Biochemist: A tryptophan on a helix, next to a loop rich in acids and histidines, marks this site on a bacterial rubrerythrin diiron-binding domain-containing protein. The binder is a nanobody, numbered sequentially rather than by an antibody scheme.

The target sequence is: MNTAAGRPGGHAMSEAKKQEMIKAIKDAIMVEIKGQQLYHHAATQTTDPQAKAMFEMLARDEDDHVRILMVQYKSLMEDGAINLDDVHPAEVDHGSQGVISDDFKKSIKRGEFEMAIIGIGCDLENKAIAYYKKHAAKTEDPDLKQLFTWLVEWEDGHLAQLMELERIYQDAYWADQGFSPM

The starting nanobody is: EVQLVESGGGLVQAGGSLRLSCAASGFTFRLGKFGWYRQAPGKQRVVVASITNEGSTSYSNSVKGRFTISRDNAKNTVYLQMNSLKPEDTAVYYCAKFKPGGNVYNLAAVTYWGQGTQVTVSS

Folding the sequences together gives this model.
Amino acid sequence: MNTAAGRPGGHAMSEAKKQEMIKAIKDAIMVEIKGQQLYHHAATQTTDPQAKAMFEMLARDEDDHVRILMVQYKSLMEDGAINLDDVHPAEVDHGSQGVISDDFKKSIKRGEFEMAIIGIGCDLENKAIAYYKKHAAKTEDPDLKQLFTWLVEWEDGHLAQLMELERIYQDAYWADQGFSPM
Amino acid sequence: EVQLVESGGGLVQAGGSLRLSCAASGFTFRLGKFGWYRQAPGKQRVVVASITNEGSTSYSNSVKGRFTISRDNAKNTVYLQMNSLKPEDTAVYYCAKFKPGGNVYNLAAVTYWGQGTQVTVSS
């Protein structure tokens, strides 16, 4: 007869809940890897210095997201818990001003590659935001909820930056085609 | 809703000390990155000190060695200990929370500001 199976007062996580959290972290990593690969590739292919700087910043942030999530995956596997004390984002350097010069605007002759990357990037960021919001709302683990809510805030920033650049390339594209949408 | 409430400002003689507090609510404090900024009359708001979620600190050159930023995650509070105060330290001091990945030298990276607390250092 079982008499010592329970863990009083400790609120031990059931194996089923642990496996749900492990799956949520694994799926999050896969979501982030897509953005990581996209932005690293875009940074190497673009010849536009300002687009390159933005893609490099986004790529570094996606590297951080993957690394942070991998640490939490390991914590779940080894210790059965999310550990927010192990969240160590890299410091943002001063290169992330986001100002687009008039010389850049005049120099845009084509932007079809950058517009395609931005479009794919916006889609991936929206999917990541939706993923994190859904799972932050669903989870009963307060630390996982906090981690995913924090990632939503980060990815919202990425989406805003991509949308701003999208507008600029779209305006330049239509001007180059001889249309004025105004 | 995120709130940042500063306290601890006041009038102090040169060479004196003050400790500012910033009570925070409405978000995940332990993952937050915070800073103290100040704005002297007629001047731009400038960074004084920052602290990461890990506790790593950064200071402007004008306050290094005199000011110490710290945080208490159990109380959701950020502090600025200000020693050896000078008249040029007179300003309104603001607590700030950054968006994740934000640059402390970019004011647009601040997602929330406190209301500010006045510090006046008399000669």

How do they meet?

Structural biologist: All structures and binding effects here come from computation, with nothing measured. In the binder's CDR1, Arg30 pairs with target Asp85, Lys33 pairs with target Glu91, and Leu31 rests against that tryptophan, Trp150. CDR2 meets target Val87 and His88, while CDR3 reaches target Trp150, Glu153 and Trp154.

Biochemist: What happens with binder Arg30 to Tyr plus Tyr105 to Leu?

Structural biologist: That mutant ranks far worse than the start, which remains the parent, our best design so far. Tyrosine cannot reproduce Arg30's salt bridge to target Asp85, while Tyr105, in CDR3, has no consistent contact to lose. No reliable pose emerges, and neither replacement can be blamed alone.

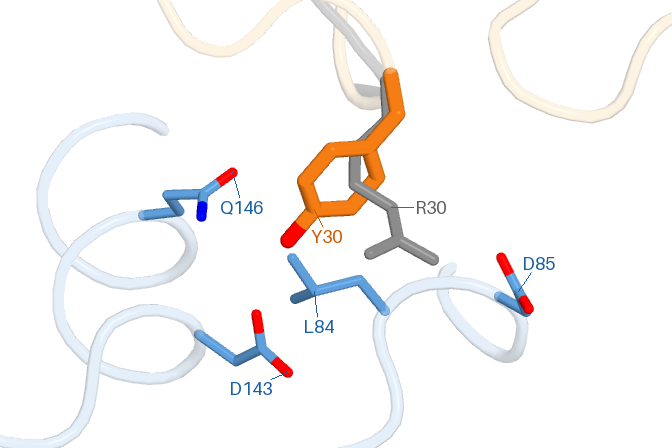
Arg30 to Tyr, overlaid on the earlier pose, with the old side chain gray, the new one orange, and target Leu84, Asp85, Asp143 and Gln146 blue. Only one of the repeated predictions is pictured each time, with dashes for its possible hydrogen bonds; the text goes by what most predictions agree on, which may be fewer bonds.

Biochemist: And Asn103 to Asp, in CDR3?

Structural biologist: The modelled interaction gets stronger, making this the parent. Asparagine only grazes target Val92 and Asp93, whereas aspartate hydrogen-bonds to target His94 and lies against it and Gln97. A carboxylate may be the better acceptor for that histidine.

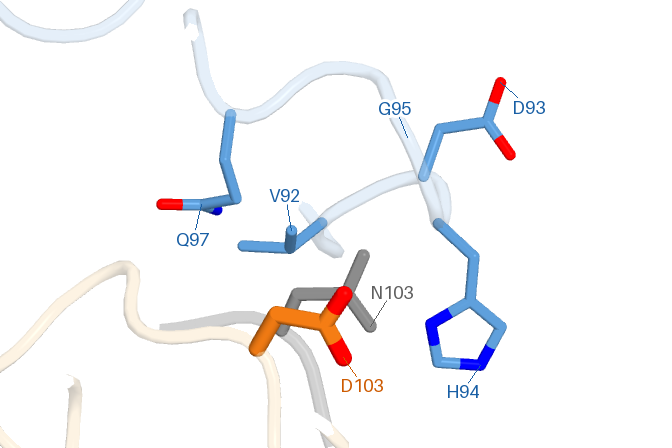
Asn103 to Asp beside target Val92, Asp93, His94 and Gln97.

Biochemist: How about Lys97 to Tyr, in the same loop?

Structural biologist: It scores far below the parent. Lysine forms a salt bridge with target Glu153, and the mutant cannot be placed with confidence. Either the lost charge or the ring's bulk could be responsible.

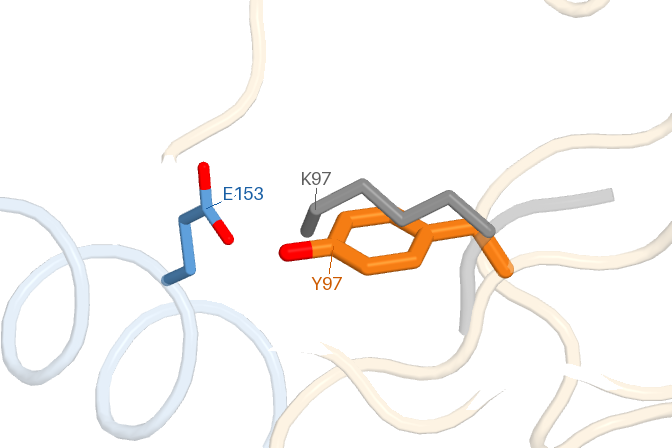
Lys97 to Tyr with target Glu153.

Biochemist: What does Leu31 to Val do in CDR1?

Structural biologist: The modelled interaction gets much weaker, with no dependable pose. Leucine nestles among target Leu84, Val87, Leu147 and Trp150, and its backbone hydrogen-bonds to Trp150. Valine is hydrophobic too, but it is shorter and branches earlier, so it probably cannot fill this patch.

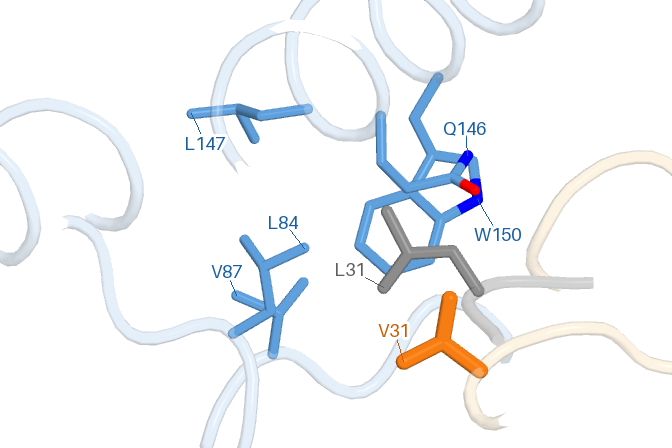
Leu31 to Val among target Leu84, Val87, Leu147 and Trp150.

Biochemist: And Glu54 to Asp, in CDR2?

Structural biologist: This ranks better and becomes the parent. Both acids hydrogen-bond to target His88 and rest against it, while binder Asp103 loses its packing with target Gln97. The shorter side chain may cost less to hold still, but the contacts don't explain the gain.

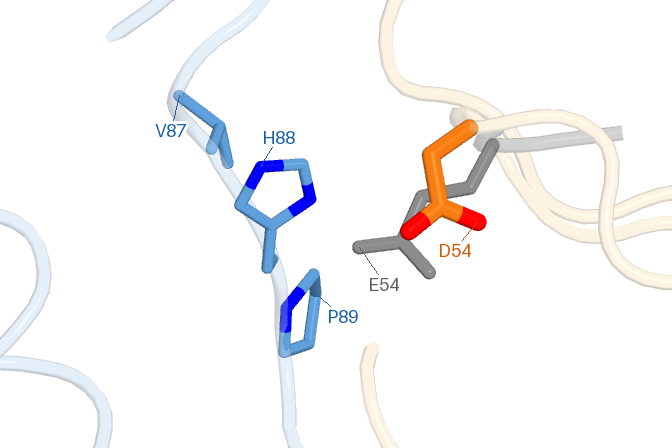
Glu54 to Asp near target Val87, His88 and Pro89.

Biochemist: What about Arg30 to Gly?

Structural biologist: It ranks worse. The salt bridge to target Asp85 and the packing against Leu84 disappear, leaving glycine just brushing target Gln146. Binder Leu31 gains packing and a backbone hydrogen bond with that glutamine, apparently too little to compensate.

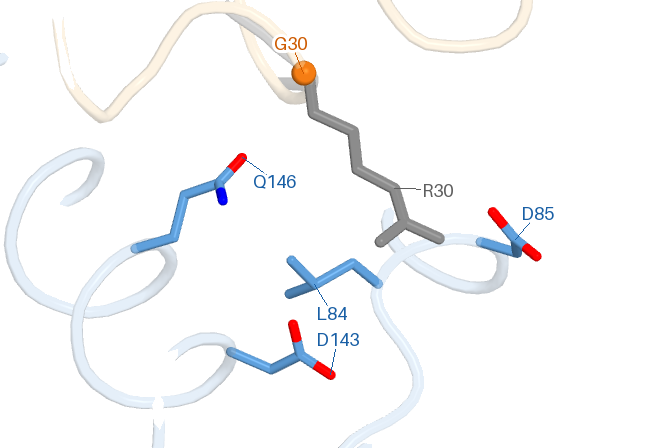
Arg30 to Gly with target Leu84, Asp85 and Gln146.

Biochemist: Suppose Arg30 to Lys comes with Asn53 to Phe, in CDR2?

Structural biologist: The pair scores far below the parent, and its pose is uncertain. Lysine keeps the charge but may not match arginine's fit against target Leu84 and Asp85. Phenylalanine's side chain cannot make Asn53's hydrogen bond to the target's Val87 backbone. Either loss could matter.

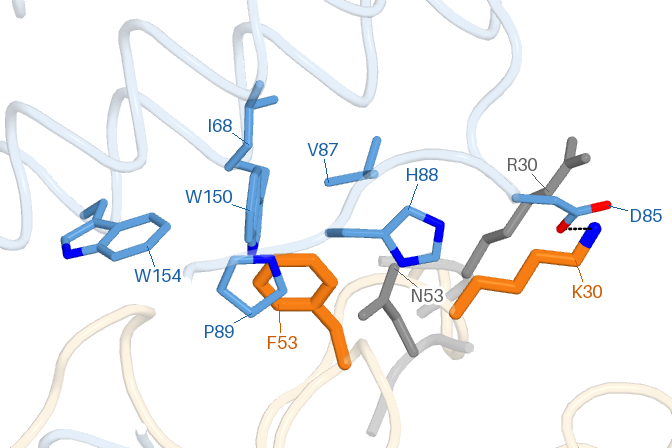
Arg30 to Lys and Asn53 to Phe with target Ile68, Asp85, Val87, Trp150 and Trp154.

Biochemist: And Thr52 to Arg, in CDR2, with Asp103 to Asn?

Structural biologist: The modelled interaction gets stronger, and both replacements carry forward. Threonine hardly reaches target Glu91, but arginine lies along it, forms a salt bridge and hydrogen-bonds to the target's Pro89 backbone. Position 103 trades packing against target His94 for a hydrogen bond to its backbone. A long cation plausibly suits this acidic loop, though this mutant cannot apportion the credit.

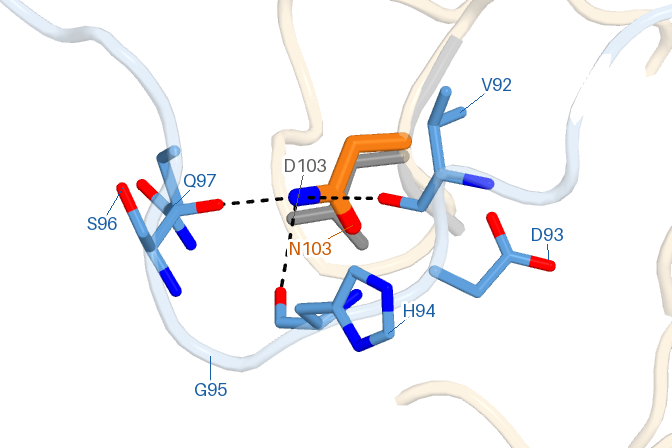
Asp103 to Asn beside the target loop from Val92 to Gln97.

Biochemist: What comes of Asn53 to Phe with Lys99 to Arg, in CDR3?

Structural biologist: It ranks worse, and the binder shifts. Phenylalanine exchanges the hydrogen bond to the target backbone for packing against target Ile68, Val87, Trp150 and Trp154, while position 99 stays peripheral. Binder Arg52 swaps its salt bridge from target Glu91 to Asp64 and approaches the like-charged target Arg67, which pairs with binder Asp54. Binder Leu31 also loses target Val87. The new contacts seem not to repay the disruption.

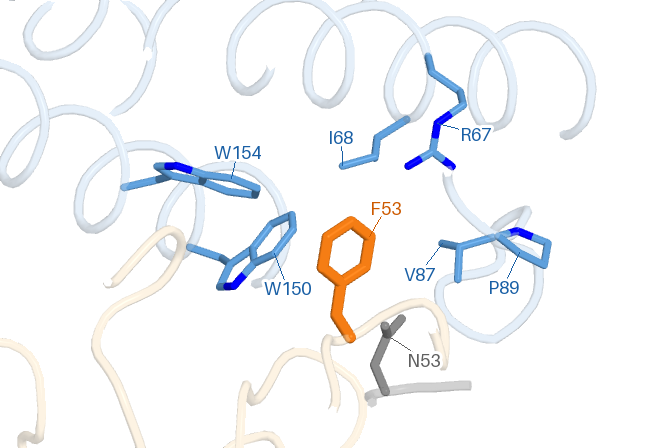
Asn53 to Phe among target Ile68, Val87, Trp150 and Trp154.

Biochemist: How does Phe98 to Ile fare in CDR3?

Structural biologist: It scores below the parent. A glancing contact with target Glu153 goes, and binder Asn103 gains a hydrogen bond to the target's Gly95 backbone. Those changes don't explain the drop; perhaps the ring supports the loop's shape.

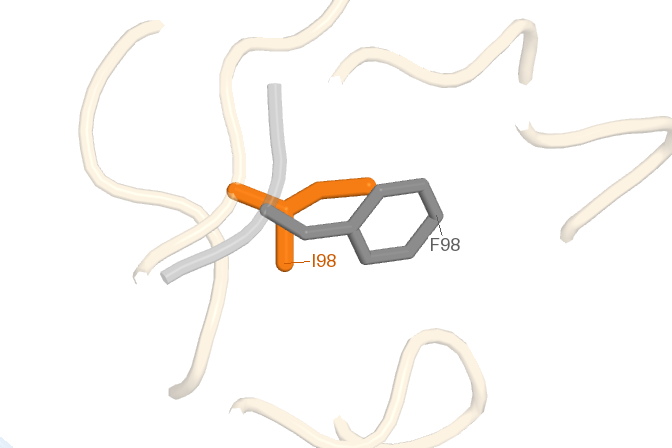
Phe98 to Ile, with no target residue near enough to draw.

Biochemist: And Tyr105 to Glu?

Structural biologist: That scores above the parent and takes its place. By now Tyr105 lies against target Asp93 and His94, whereas glutamate makes no lasting contact with the target. The contacts leave this improvement unexplained.

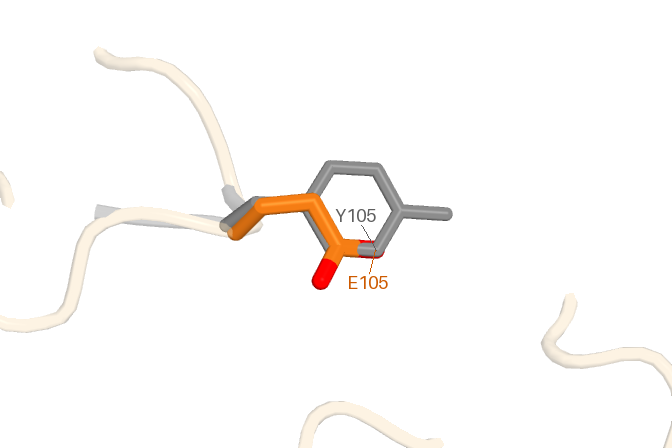
Tyr105 to Glu, with the old binder overlaid on the new pose and no target residue close enough to show.

Biochemist: What if Arg52 goes back to Thr?

Structural biologist: The modelled interaction gets weaker. Threonine loses the salt bridge to target Glu91 and finds no stable partner. This isolates position 52 and supports arginine's contribution to the earlier double mutant, so Arg52 stays.

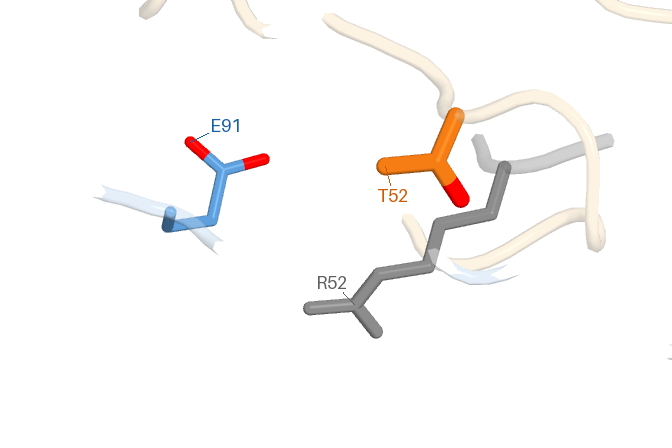
Arg52 to Thr with target Glu91.

Biochemist: What about Gly102 to Lys, in CDR3?

Structural biologist: It ranks far worse. Glycine skims target Glu91, while lysine, in a shifted pose, only grazes target Gln161. Binder Thr28, in CDR1, and Arg30 lose their packing against target Gln146, and Thr28 loses its backbone hydrogen bond to target Glu153. Other contacts form with target Thr149 and Glu153, but the loop may need glycine's small size or flexibility.

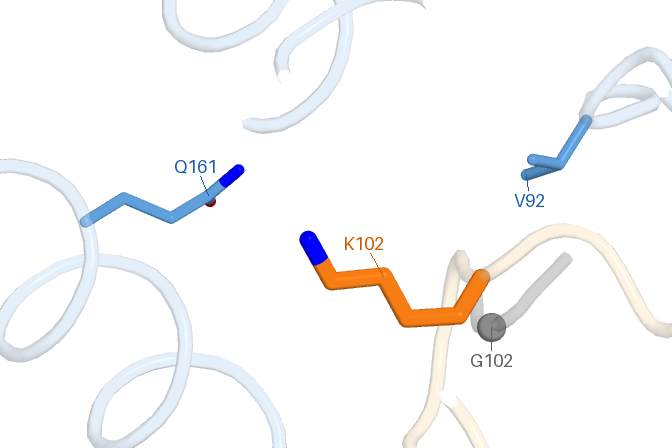
Gly102 to Lys near target Val92 and Gln161, with the old binder overlaid on the new pose.

Biochemist: And Asn53 to Ile alongside Ala108 to Ser, in CDR3?

Structural biologist: Together they score below the parent. Asn53 now hydrogen-bonds to the target backbone at Leu84 and Val87; isoleucine instead leans on target Pro89. Serine loses alanine's faint contact with target Gly95. The binder moves, and its Thr28 loses contacts with target Trp150 and Glu153. Lost hydrogen bonding is a plausible cause, but the replacements aren't separated.

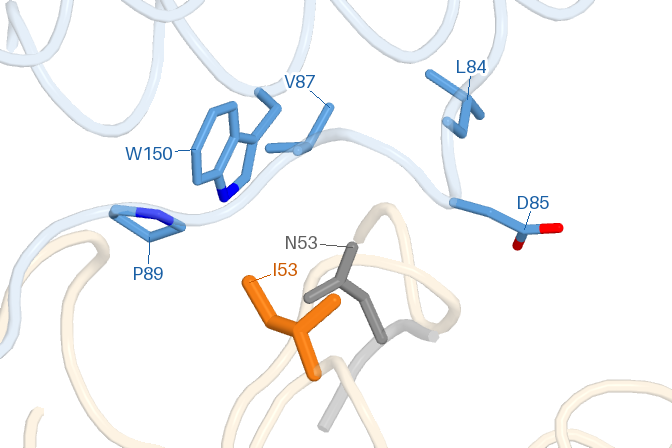
Asn53 to Ile with target Leu84, Val87, Pro89 and Trp150.

Biochemist: What does Asp54 to Gly give?

Structural biologist: A weaker modelled interaction. Aspartate rests against target Asp85 and His88, and glycine has no side chain to do so. Neighbouring Asn53 also loses its hydrogen bond to the target's Leu84 backbone. Contacts gained with target Glu91 and Glu153 apparently don't offset the losses.

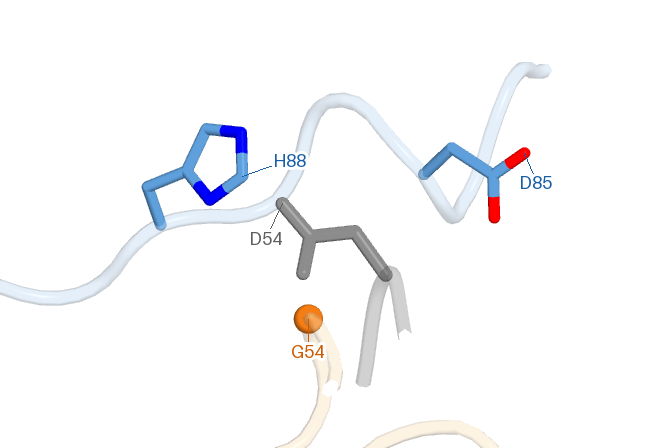
Asp54 to Gly beside target Asp85 and His88.

Biochemist: How about Arg30 to Phe with Gly101 to Ser, in CDR3?

Structural biologist: This mutant ranks far worse. Phenylalanine keeps target Leu84 but loses Gln146 and the Asp85 salt bridge. Gly101's backbone hydrogen bond to the target's Val92 backbone gives way to light contacts around target His94, Trp154 and His158. The pose changes, and binder Leu31 loses target Leu84 and Leu147. Either replacement might drive that movement.

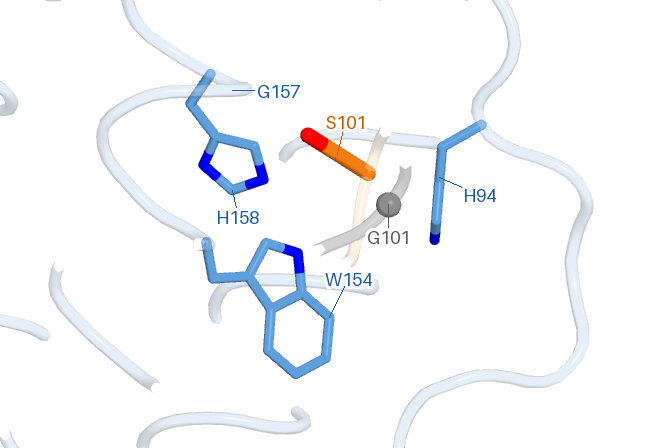
Gly101 to Ser near target His94, Trp154, Gly157 and His158, with the old binder overlaid on the new pose.

Biochemist: And Leu31 to Lys with Lys99 to Asn?

Structural biologist: The modelled interaction gets much weaker, and no trustworthy pose remains. Lysine would bring a charge into the hydrophobic patch around target Leu147 and Trp150, which is probably costly. Asparagine may also be too short to keep Lys99's hydrogen bond to the target's Gln97 backbone. Their separate effects are unknown.

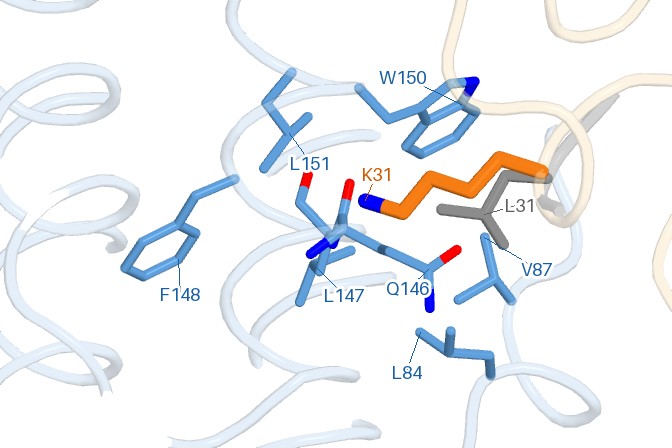
Leu31 to Lys, overlaid on the earlier pose, among target Leu84, Val87, Leu147 and Trp150.

Biochemist: Which design ranks best overall?

Structural biologist: The one carrying Thr52 to Arg, Glu54 to Asp and Tyr105 to Glu, with position 103 back at asparagine. It ranks far better than the start, and its interface is confidently predicted.

Its sequence is: EVQLVESGGGLVQAGGSLRLSCAASGFTFRLGKFGWYRQAPGKQRVVVASIRNDGSTSYSNSVKGRFTISRDNAKNTVYLQMNSLKPEDTAVYYCAKFKPGGNVENLAAVTYWGQGTQVTVSS

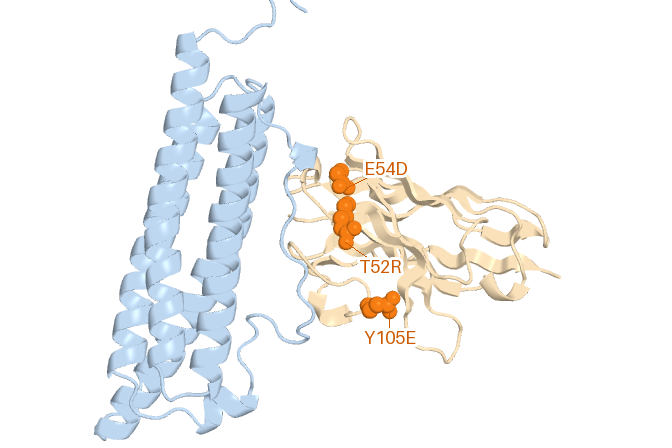
The whole final complex, with the target pale blue, the binder pale orange and side chains that differ from the start as orange spheres.

Biochemist: So what does this target want from a binder?

Structural biologist: The predictions favor a fitted hydrophobic contact flanked by positive charges. Binder Leu31 fills the patch of target Leu84, Val87, Leu147 and Trp150. Arginines at 30 and 52 pair with target Asp85 and Glu91, respectively. Binder Lys33 also pairs with Glu91, Pro100 covers target Pro89, Trp150 and Trp154, and Thr28 hydrogen-bonds to target Glu153, though no mutant tests those positions.

They also favor short polar side chains in CDR2, with Asn53 bonding to the target backbone and Asp54 against target His88. In CDR3 they favor keeping Lys97, Phe98, Gly102 and probably Gly101, with glutamate at 105, even though several of these make no firm target contact in the best design.

On this computed evidence, avoid shortening Leu31, removing either arginine, stripping the side chain from 54 or adding bulk at 102. A charge at 31 and a hydrophobe at 53 also look unfavorable, although both appear only in double mutants.